# Design review: a minibinder against a DUF1579 domain-containing protein

The target was a DUF1579 domain-containing protein from Hyphomicrobiales.

Target sequence: MSTMEMPKPQVEHGFLERMVGLWEVTSTSMGHDEKWVEVCRSLNGIWFVAEGSGEMPGGGGPATTILTLGYDPAKGRYVGTWLGTMMNHLWVYEGEVSDDGSTLNLYTTGPDFANPGKTGDYREQIIFTDDDHRTFNSSSKQPDGTWQQFMEAHYARKR

Starting binder sequence: SAKEAKKAAKKFFKKAEKKDKKTDDKAFEFFEKTLLKLIENIAKMPKEERKSVLESTLDALFYLLAFLLGDKEVRKEAAELQPRLKKELQ

Computed backbone of the complex, before any changes:
């Protein structure tokens, strides 16, 4: 019987193993603790799925998010998606790891939050500060082509 | 009204920036500018089209803002601002 050849993890997929685990948001850019939990699991070492959950203080109730991450050797790019129960837009990423190996850069397009019906360019960064800590930030591309950070969250591994 | 919505938003950000001085001022500036512009653009829309934007774009913006805000009382005020803006803009 013929068997399908499964993709084997490359070193680039191995970089994403750093995501695996149970994580809690310990602060925002403002330094306040937040009860947001994220569980990331490996799918055969080639896909990584992080499910986040928490309670929105803005009266929106419980929220759930899913981040998927992988690496596409044919593109030579990291790839992924993000979705959450608070919005209808599926965020689709492509990106790279920084030269020093600390940061996964993920580029996407999505709704321009100031101008309904228009799209904007966004960059997410996942910055690994050590084995048990990472930072997530979001930036919007400005008209002059520079990136303006507007959100930052800190994650600590709980196991 | 749009005027009342913008007044409420400006008041909120003025208080948030004063109370939470460790927060990146450029992040607050981004959110205030973005929200004020969104309010203006919603007010230019036909009323029957506003609900969709209020339930998608505005809600998403407040979700993102919640991750910026570290102060418990400021987050509570943001939670009160969100439905107020929806009421003013419907």
């Amino acid at each position: 019987m013929s068997t399908m050849e499964m993709p084997k993890p490359q070193v680039e997929h191995g970089f994403l193993e750093r995501m695996v685990g149970l994580w809690e948001v310990t602060s925002t850019s403002m330094g306040h603790d937040e009860k947001w939990v994220e569980v990331c699991r490996s799918l055969n070492g080639i896909w990584f799925v992080a499910e986040g959950s928490g309670e929105m203080p803005g009266g929106g109730g419980p929220a759930t998010t899913i981040l998927t991450l992988g690496y596409d050797p044919a593109k030579g790019r990291y790839v992924g998606t993000w979705l959450g129960t608070m919005m209808n837009h599926l965020w689709v990423y492509e990106g790279e790891v920084s030269d020093d190996g600390s940061t996964l850069n993920l580029y996407t397009t999505g709704p321009d939050f100031a101008n309904p019906g228009k799209t904007g360019d966004y960059r997410e960064q996942i910055i690994f500060t050590d084995d048990d800590h990472r930072t997530f930030n979001s930036s919007s591309k400005q008209p002059d082509g520079t990136w303006q950070q507007f959100m930052e969250a800190h994650y600590a591994r709980k196991r | 009204s749009a005027k009342e919505a913008k007044k409420a938003a400006k008041k909120f950000f003025k208080k948030a920036e004063k109370k939470d001085k460790k927060t990146d001022d450029k992040a607050f500036e981004f959110f205030e500018k973005t929200l004020l512009k969104l309010i203006e653009n919603i007010a230019k829309m036909p009323k029957e089209e506003r609900k969709s934007v209020l339930e998608s774009t505005l809600d998403a913006l407040f979700y993102l803002l919640a991750f910026l805000l570290g102060d418990k009382e400021v987050r509570k005020e943001a939670a009160e601002l969100q439905p107020r803006l929806k009421k003013e803009l419907q």

Every complex described here was modelled, and every binding outcome is a prediction from those models, not a measurement.

## The ends of helices 2 and 3 and the nearby loops

The first candidate carried p.Thr23Met, at a binder loop position with no steady hold on the target. With this change applied, binding was predicted to stay about flat, and the starting design remained the current lead. The methionine found no lasting partner either, which probably explains the tie. Elsewhere, binder Leu68 gained packing against target Met151, while binder Arg75 lost its contacts with target Glu34 and Pro57.

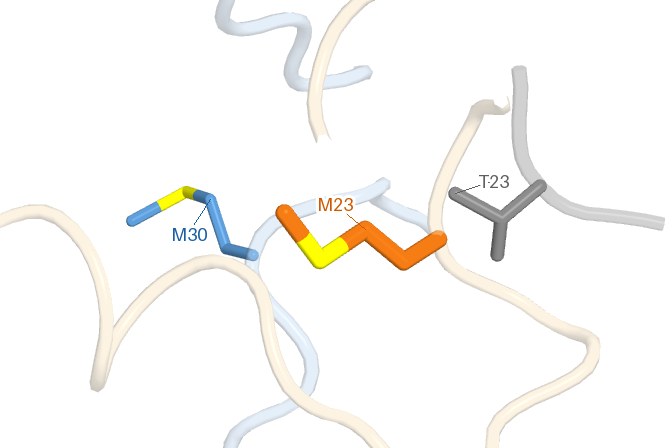
The p.Thr23Met change near target Met30, with the old side chain in gray, the new one in orange and the target in blue. Each close-up shows one of several predicted models, with close polar atoms joined by dashes; the discussion ignores those that don't recur across predictions.

The next candidate combined p.Leu38Glu and p.Asp71Ala. Binder Leu38, on helix 2, had rested against target Pro116, while Asp71, in a binder loop, had no steady contact. In summary, predicted binding moved steeply downward. The binder could not be placed reliably, so no new contacts could be read. A carboxylate is a plausible mismatch for a nonpolar proline ring, but the loop change may also have contributed.

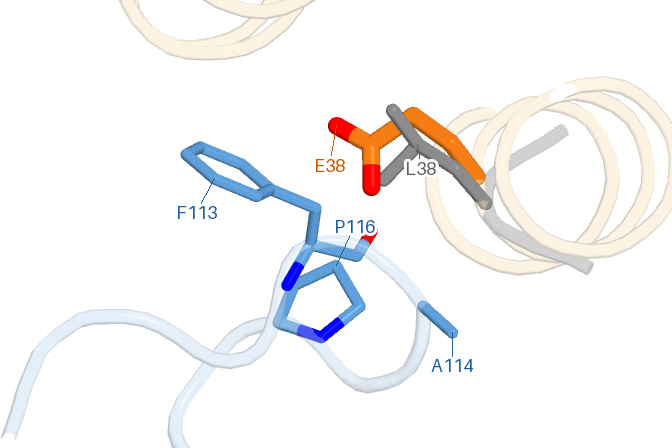
The p.Leu38Glu change beside target Phe113, Ala114 and Pro116.

On helix 3, p.Leu68Gln replaced a leucine that only grazed target Ser29 and Phe150. Its effect on binding was evaluated, and the predicted call was favorable, making this the current lead. The glutamine lay against target Met151 and hydrogen-bonded to the backbone of target Glu152. An amide able to pair with an exposed strand backbone probably supplied the gain, despite binder Arg75 losing its packing with target Pro57.

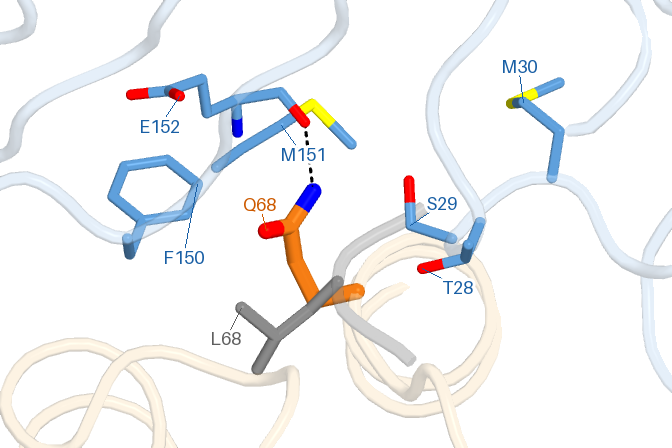
The p.Leu68Gln change with target Ser29, Phe150, Met151 and Glu152.

The changes p.Ala66Met and p.Gly70Tyr came together. Binder Ala66, on helix 3, had sat against target Pro57, and Gly70, in the following binder loop, had brushed target Thr28. The pair was predicted to leave complex formation essentially unaffected and was not kept. The methionine still met Pro57, and the tyrosine lay across target Thr28 and Ser29. The extra packing apparently added little.

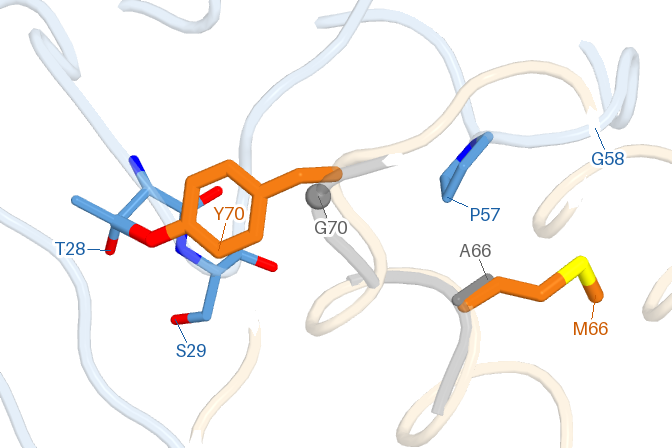
The p.Gly70Tyr and p.Ala66Met changes with target Thr28, Ser29, Pro57 and Gly58.

Another helix 3 candidate joined p.Leu61Val with p.Gln68Lys. The leucine had touched target Phe113, and the glutamine had engaged target Met151 and the Glu152 backbone. Against the current lead, it was predicted to lose heavily on binding. Valine still reached Phe113 and lysine still reached Met151, but the backbone hydrogen bond disappeared, as did contact between binder Phe67 and target Met56. The missing bond was a likely cause, though the smaller valine could have shared the blame.

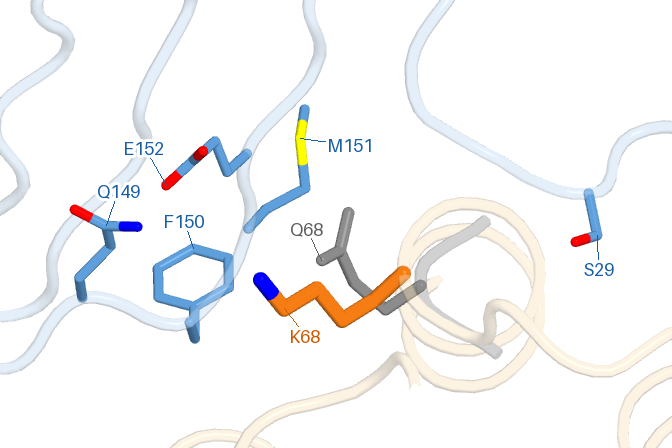
The p.Gln68Lys change with target Phe150, Met151 and Glu152.

## Around target Gln148 and Pro57

The changes p.Glu29Asp and p.Arg75Lys each preserved charge. Binder Glu29, on helix 2, had skimmed target Gln148, and binder Arg75, on helix 4, had skimmed target Gly31 and Pro57. With both applied, binding was expected to stay level, so the current lead stood. The aspartate remained marginal, the new lysine leaned on Pro57, and binder Lys72 met target Asp33. Similar side chains at the rim were probably close to interchangeable.

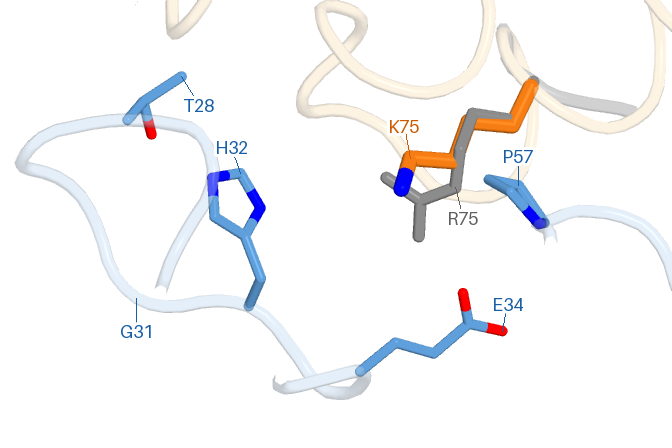
The p.Arg75Lys change near target Gly31, Glu34 and Pro57.

On helix 2, p.Lys26Asn replaced a lysine that had made a backbone hydrogen bond to target Gln148. The predicted direction for binding was neither up nor down, and the change was set aside. The asparagine made only glancing contact with target Gln148 and Gln149, suggesting that the original bond had been worth little.

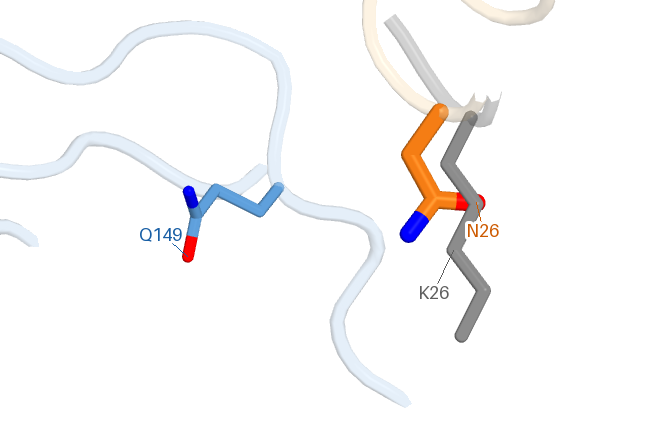
The p.Lys26Asn change beside target Gln149.

Next came p.Phe30Met with p.Tyr63Arg. Binder Phe30, on helix 2, had covered target Ser140, Gln148 and Phe150, while binder Tyr63, on helix 3, lay against target Met56 and Met86. On evaluation, the predicted call for binding was strongly unfavorable. The methionine no longer reached Ser140. The arginine kept both target methionines and added a hydrogen bond to the Met86 backbone, but binder Gln68 lost its bond to target Glu152. Losing aromatic surface and placing a charge among methionines were both plausible costs.

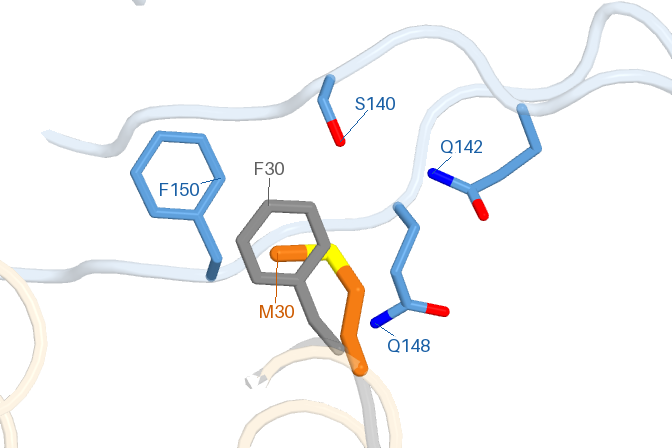
The p.Phe30Met change with target Ser140, Gln142, Gln148 and Phe150.

The following candidate paired p.Thr57His with p.Tyr63Phe on helix 3. The threonine had touched target Phe113, and the tyrosine target Met56 and Met86. The pair was predicted to favor complex formation and became the current lead. Both kept those partners, with histidine adding target Pro116 and phenylalanine adding target Pro57. Binder Leu61 lost target Phe113, and binder Phe67 exchanged target Met56 for Ser27. Ring packing against the prolines may have helped, though neither change was tested alone.

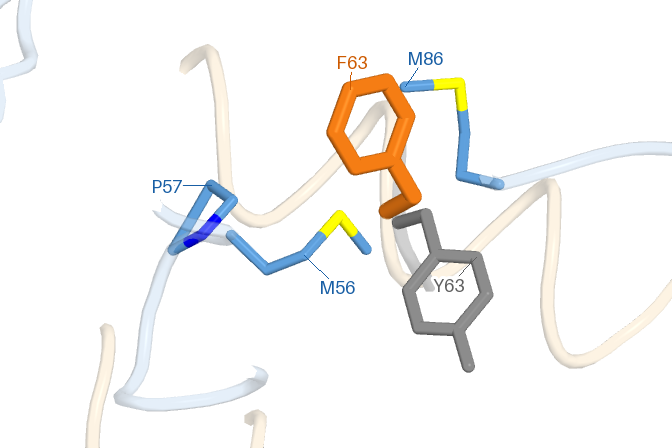
The p.Tyr63Phe change with target Met56, Pro57 and Met86.

## The target's strands, Met30 and the Pro57 loop

In the candidate with p.Lys33Asn and p.Gln68Phe, the helix 2 lysine had hydrogen-bonded to target Gln142. The glutamine had contacted target Met151 and the Glu152 backbone, and also made a backbone hydrogen bond to target Ser29. Against the current lead, this candidate was predicted to lose on binding. The asparagine had no steady partner, and the phenylalanine only grazed target Phe150. Binder Phe67 lost its packing with target Ser27, while binder Lys72 gained target Asp33. The lost hydrogen bonds offered the simplest explanation.

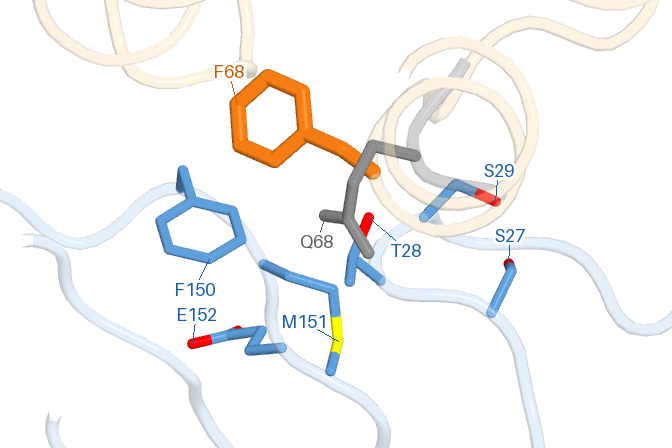
The p.Gln68Phe change with target Ser29, Phe150, Met151 and Glu152.

The changes p.Phe30Trp and p.Phe67Ser followed. Binder Phe30 had covered target Ser140, Gln148 and Phe150. Binder Phe67, on helix 3, had touched target Ser27, Met30, Trp36, Pro57, Met151 and Ala153, with a backbone hydrogen bond to Ser27. With both applied, binding was predicted to go up, and this became the current lead.

Tryptophan kept the same partners, whereas serine touched only target Met30. Binder Ala27 gained target Phe150, and binder Arg75 formed a salt bridge with target Asp33. The broader indole may have covered the strands better, or the small serine may have let the helices settle differently. The contacts alone did not explain why giving up so much packing was tolerated.

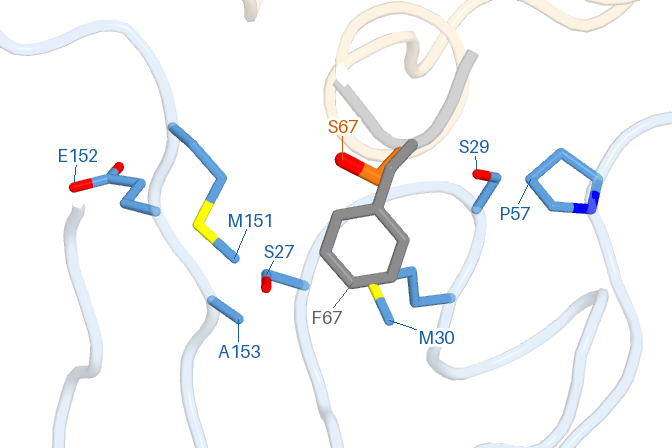
The p.Phe67Ser change with target Ser27, Met30, Pro57, Met151 and Ala153.

On helix 4, p.Ala79Ile enlarged a residue that had just reached target Gly58. In summary, predicted binding showed no clear movement, and the current lead stayed. The isoleucine lay against target Pro57 and Gly58, but this loop was perhaps too exposed to reward more nonpolar bulk.

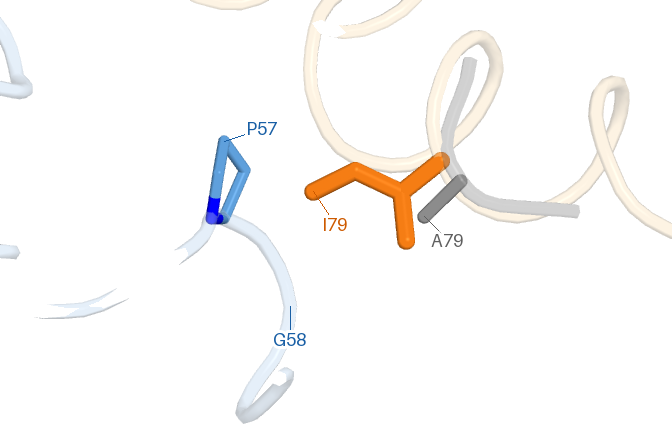
The p.Ala79Ile change beside target Pro57 and Gly58.

Facing the same loop, p.Ala66Asn replaced the alanine resting on target Pro57. Its evaluation gave a neutral call for predicted binding, and it was not carried forward. The asparagine touched target Pro57 and Gly58, while binder Leu64 gained target Phe150 and binder Ser67 gained target Pro57. Taken with the earlier methionine, this suggested a permissive position.

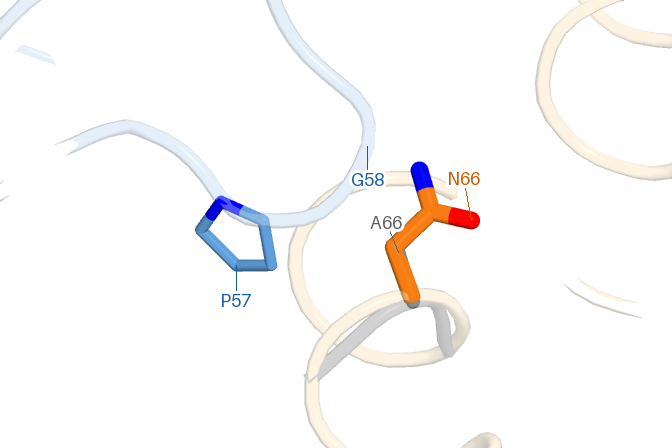
The p.Ala66Asn change beside target Pro57 and Gly58.

The next candidate carried p.Ala27Leu and p.Ser67Gln. The helix 2 alanine had sat against target Phe150, and the serine against target Met30. The pair was predicted to disfavor complex formation. Each larger side chain kept the same partner, so the contacts did not explain the decline, although crowding at either site was possible.

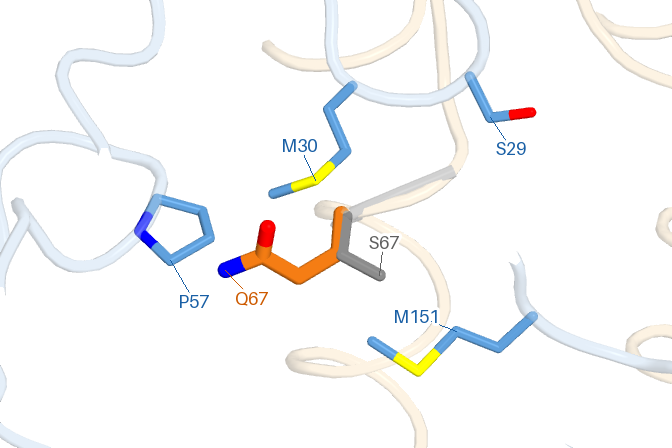
The p.Ser67Gln change with target Ser29, Met30, Pro57 and Met151.

## The target's Phe113 loop and Met151 strand

The changes p.His57Trp and p.Phe63Gln were tried together. The histidine had lain against target Phe113 and Pro116, and the phenylalanine against target Met56, Pro57 and Met86. Against the current lead, the candidate was predicted to lose on binding by a wide margin. Tryptophan added target Gly117 and a hydrogen bond to the target Asp112 backbone, but glutamine retained only Met56. Binder Asp24, Phe28 and Trp30 gained interactions while binder Phe31 left target Phe150, suggesting a shifted fit. That shift or the uncovered nonpolar patch may have outweighed the additions.

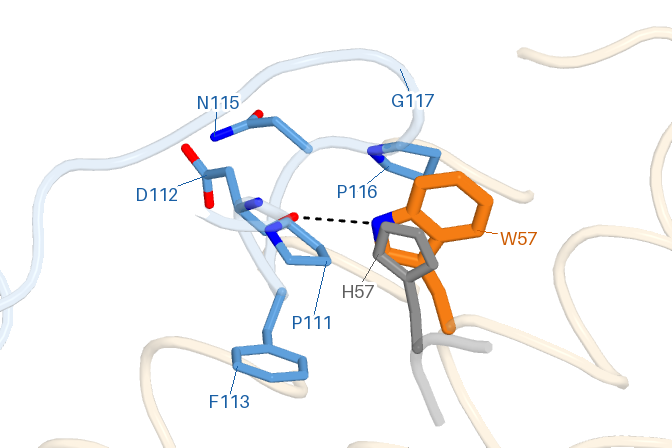
The p.His57Trp change with target Asp112, Phe113, Pro116 and Gly117.

Both p.Leu38Lys and p.His57Phe faced one target loop, where the leucine had touched Ala114 and Pro116, and the histidine Phe113 and Pro116. With these applied, binding was expected to fall sharply. Lysine kept Ala114 and hydrogen-bonded to the Phe113 backbone, while phenylalanine moved to target Pro111. Binder Ala60 exchanged target Phe113 for Met87. Although binder Asn41 now met Pro116, neither changed residue did, so a disrupted grip on this loop was a likely cause.

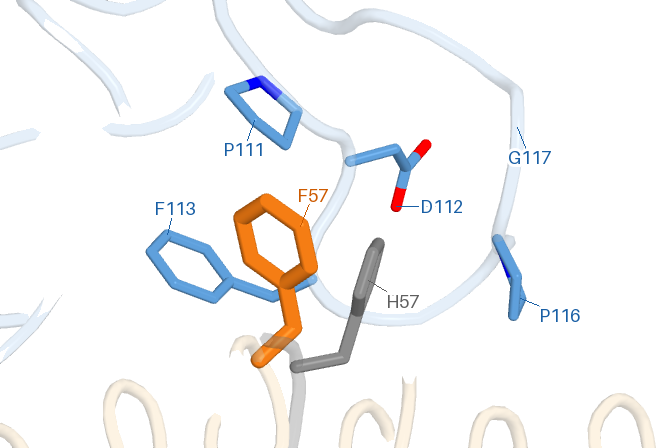
The p.His57Phe change with target Pro111, Phe113 and Pro116.

The neighboring changes p.Ser67Tyr and p.Gln68Arg replaced the serine on target Met30 and the glutamine on target Met151 and Glu152. The predicted direction for binding was downward. Tyrosine reached target Trp36 and Met151, and arginine kept Met151 without the backbone hydrogen bond. Among other shifts, binder Phe63 lost target Pro57. The missing bond fitted the earlier losses at binder position 68, though bulk at position 67 may also have mattered.

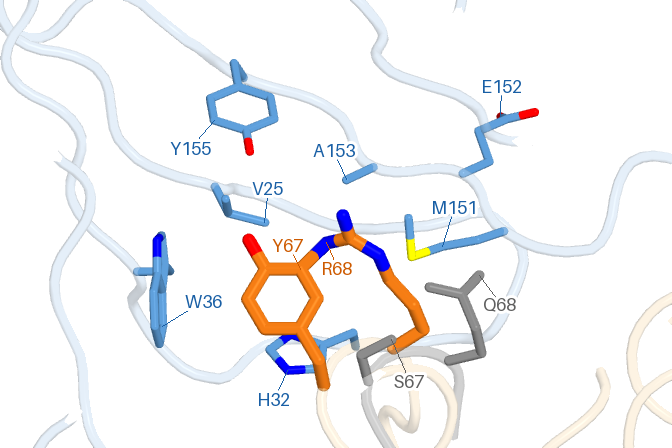
The p.Gln68Arg and p.Ser67Tyr changes with target Trp36, Met151 and Glu152.

Another candidate combined p.Asn41Phe with p.Ser67Asn. Binder Asn41, on helix 2, had hydrogen-bonded to target Asn115 and the Ala114 backbone, while the serine touched target Met30. Evaluated for binding, the pair drew a strongly unfavorable prediction. Phenylalanine traded those bonds for packing against target Pro116, and binder Leu38 lost target Ala114. The new asparagine kept Met30 and added a backbone hydrogen bond to target Ser29. Losing the polar anchor at binder position 41 was the likelier cost, but it was not isolated.

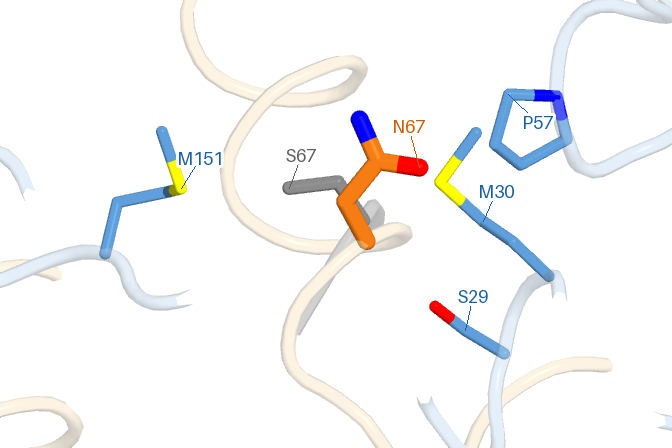
The p.Ser67Asn change with target Ser29, Met30, Pro57 and Met151.

## The whole interface

The best design carried p.Phe30Trp, p.Thr57His, p.Tyr63Phe, p.Phe67Ser and p.Leu68Gln. It was predicted to bind far better than the start, and its interface was modelled with confidence.

Final binder sequence: SAKEAKKAAKKFFKKAEKKDKKTDDKAFEWFEKTLLKLIENIAKMPKEERKSVLESHLDALFFLLASQLGDKEVRKEAAELQPRLKKELQ

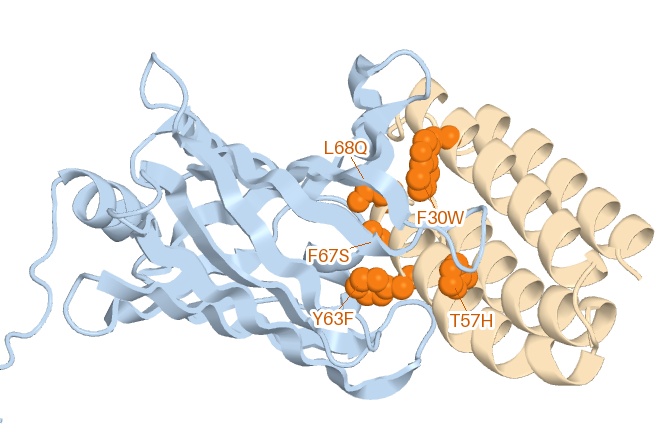
The final complex, with the target in pale blue, the binder in pale orange and side chains that differ from the start as orange spheres.

The predictions favored ring packing on several target patches, together with well-placed amides. On the target's strands, they favored an aromatic at binder position 30, with binder Ala27 and Phe31 sharing target Phe150. They also favored glutamine at binder position 68, bonded to the target Glu152 backbone. That was the only gain traced to a single change, and candidates with lysine, arginine or phenylalanine there all fared worse.

On the target loop from Phe113 to Pro116, the favored binder had nonpolar Leu38, hydrogen-bonding Asn41 and the modest ring of His57, supported by Thr34, Lys37, Val53, Ala60 and Leu64. Phenylalanine at binder position 63 suited target Met56, Pro57 and Met86, and the best design kept a small serine at position 67, against target Met30.

The predictions argued against charge at binder position 38, larger rings at 57, arginine or glutamine at 63, loss of the ring at 30 or the amide at 41, and enlarging Ser67, although each warning rests on paired changes. The changes tried at binder positions 23, 26, 29, 66, 70, 75 and 79 left predicted binding about level, even when they added contacts.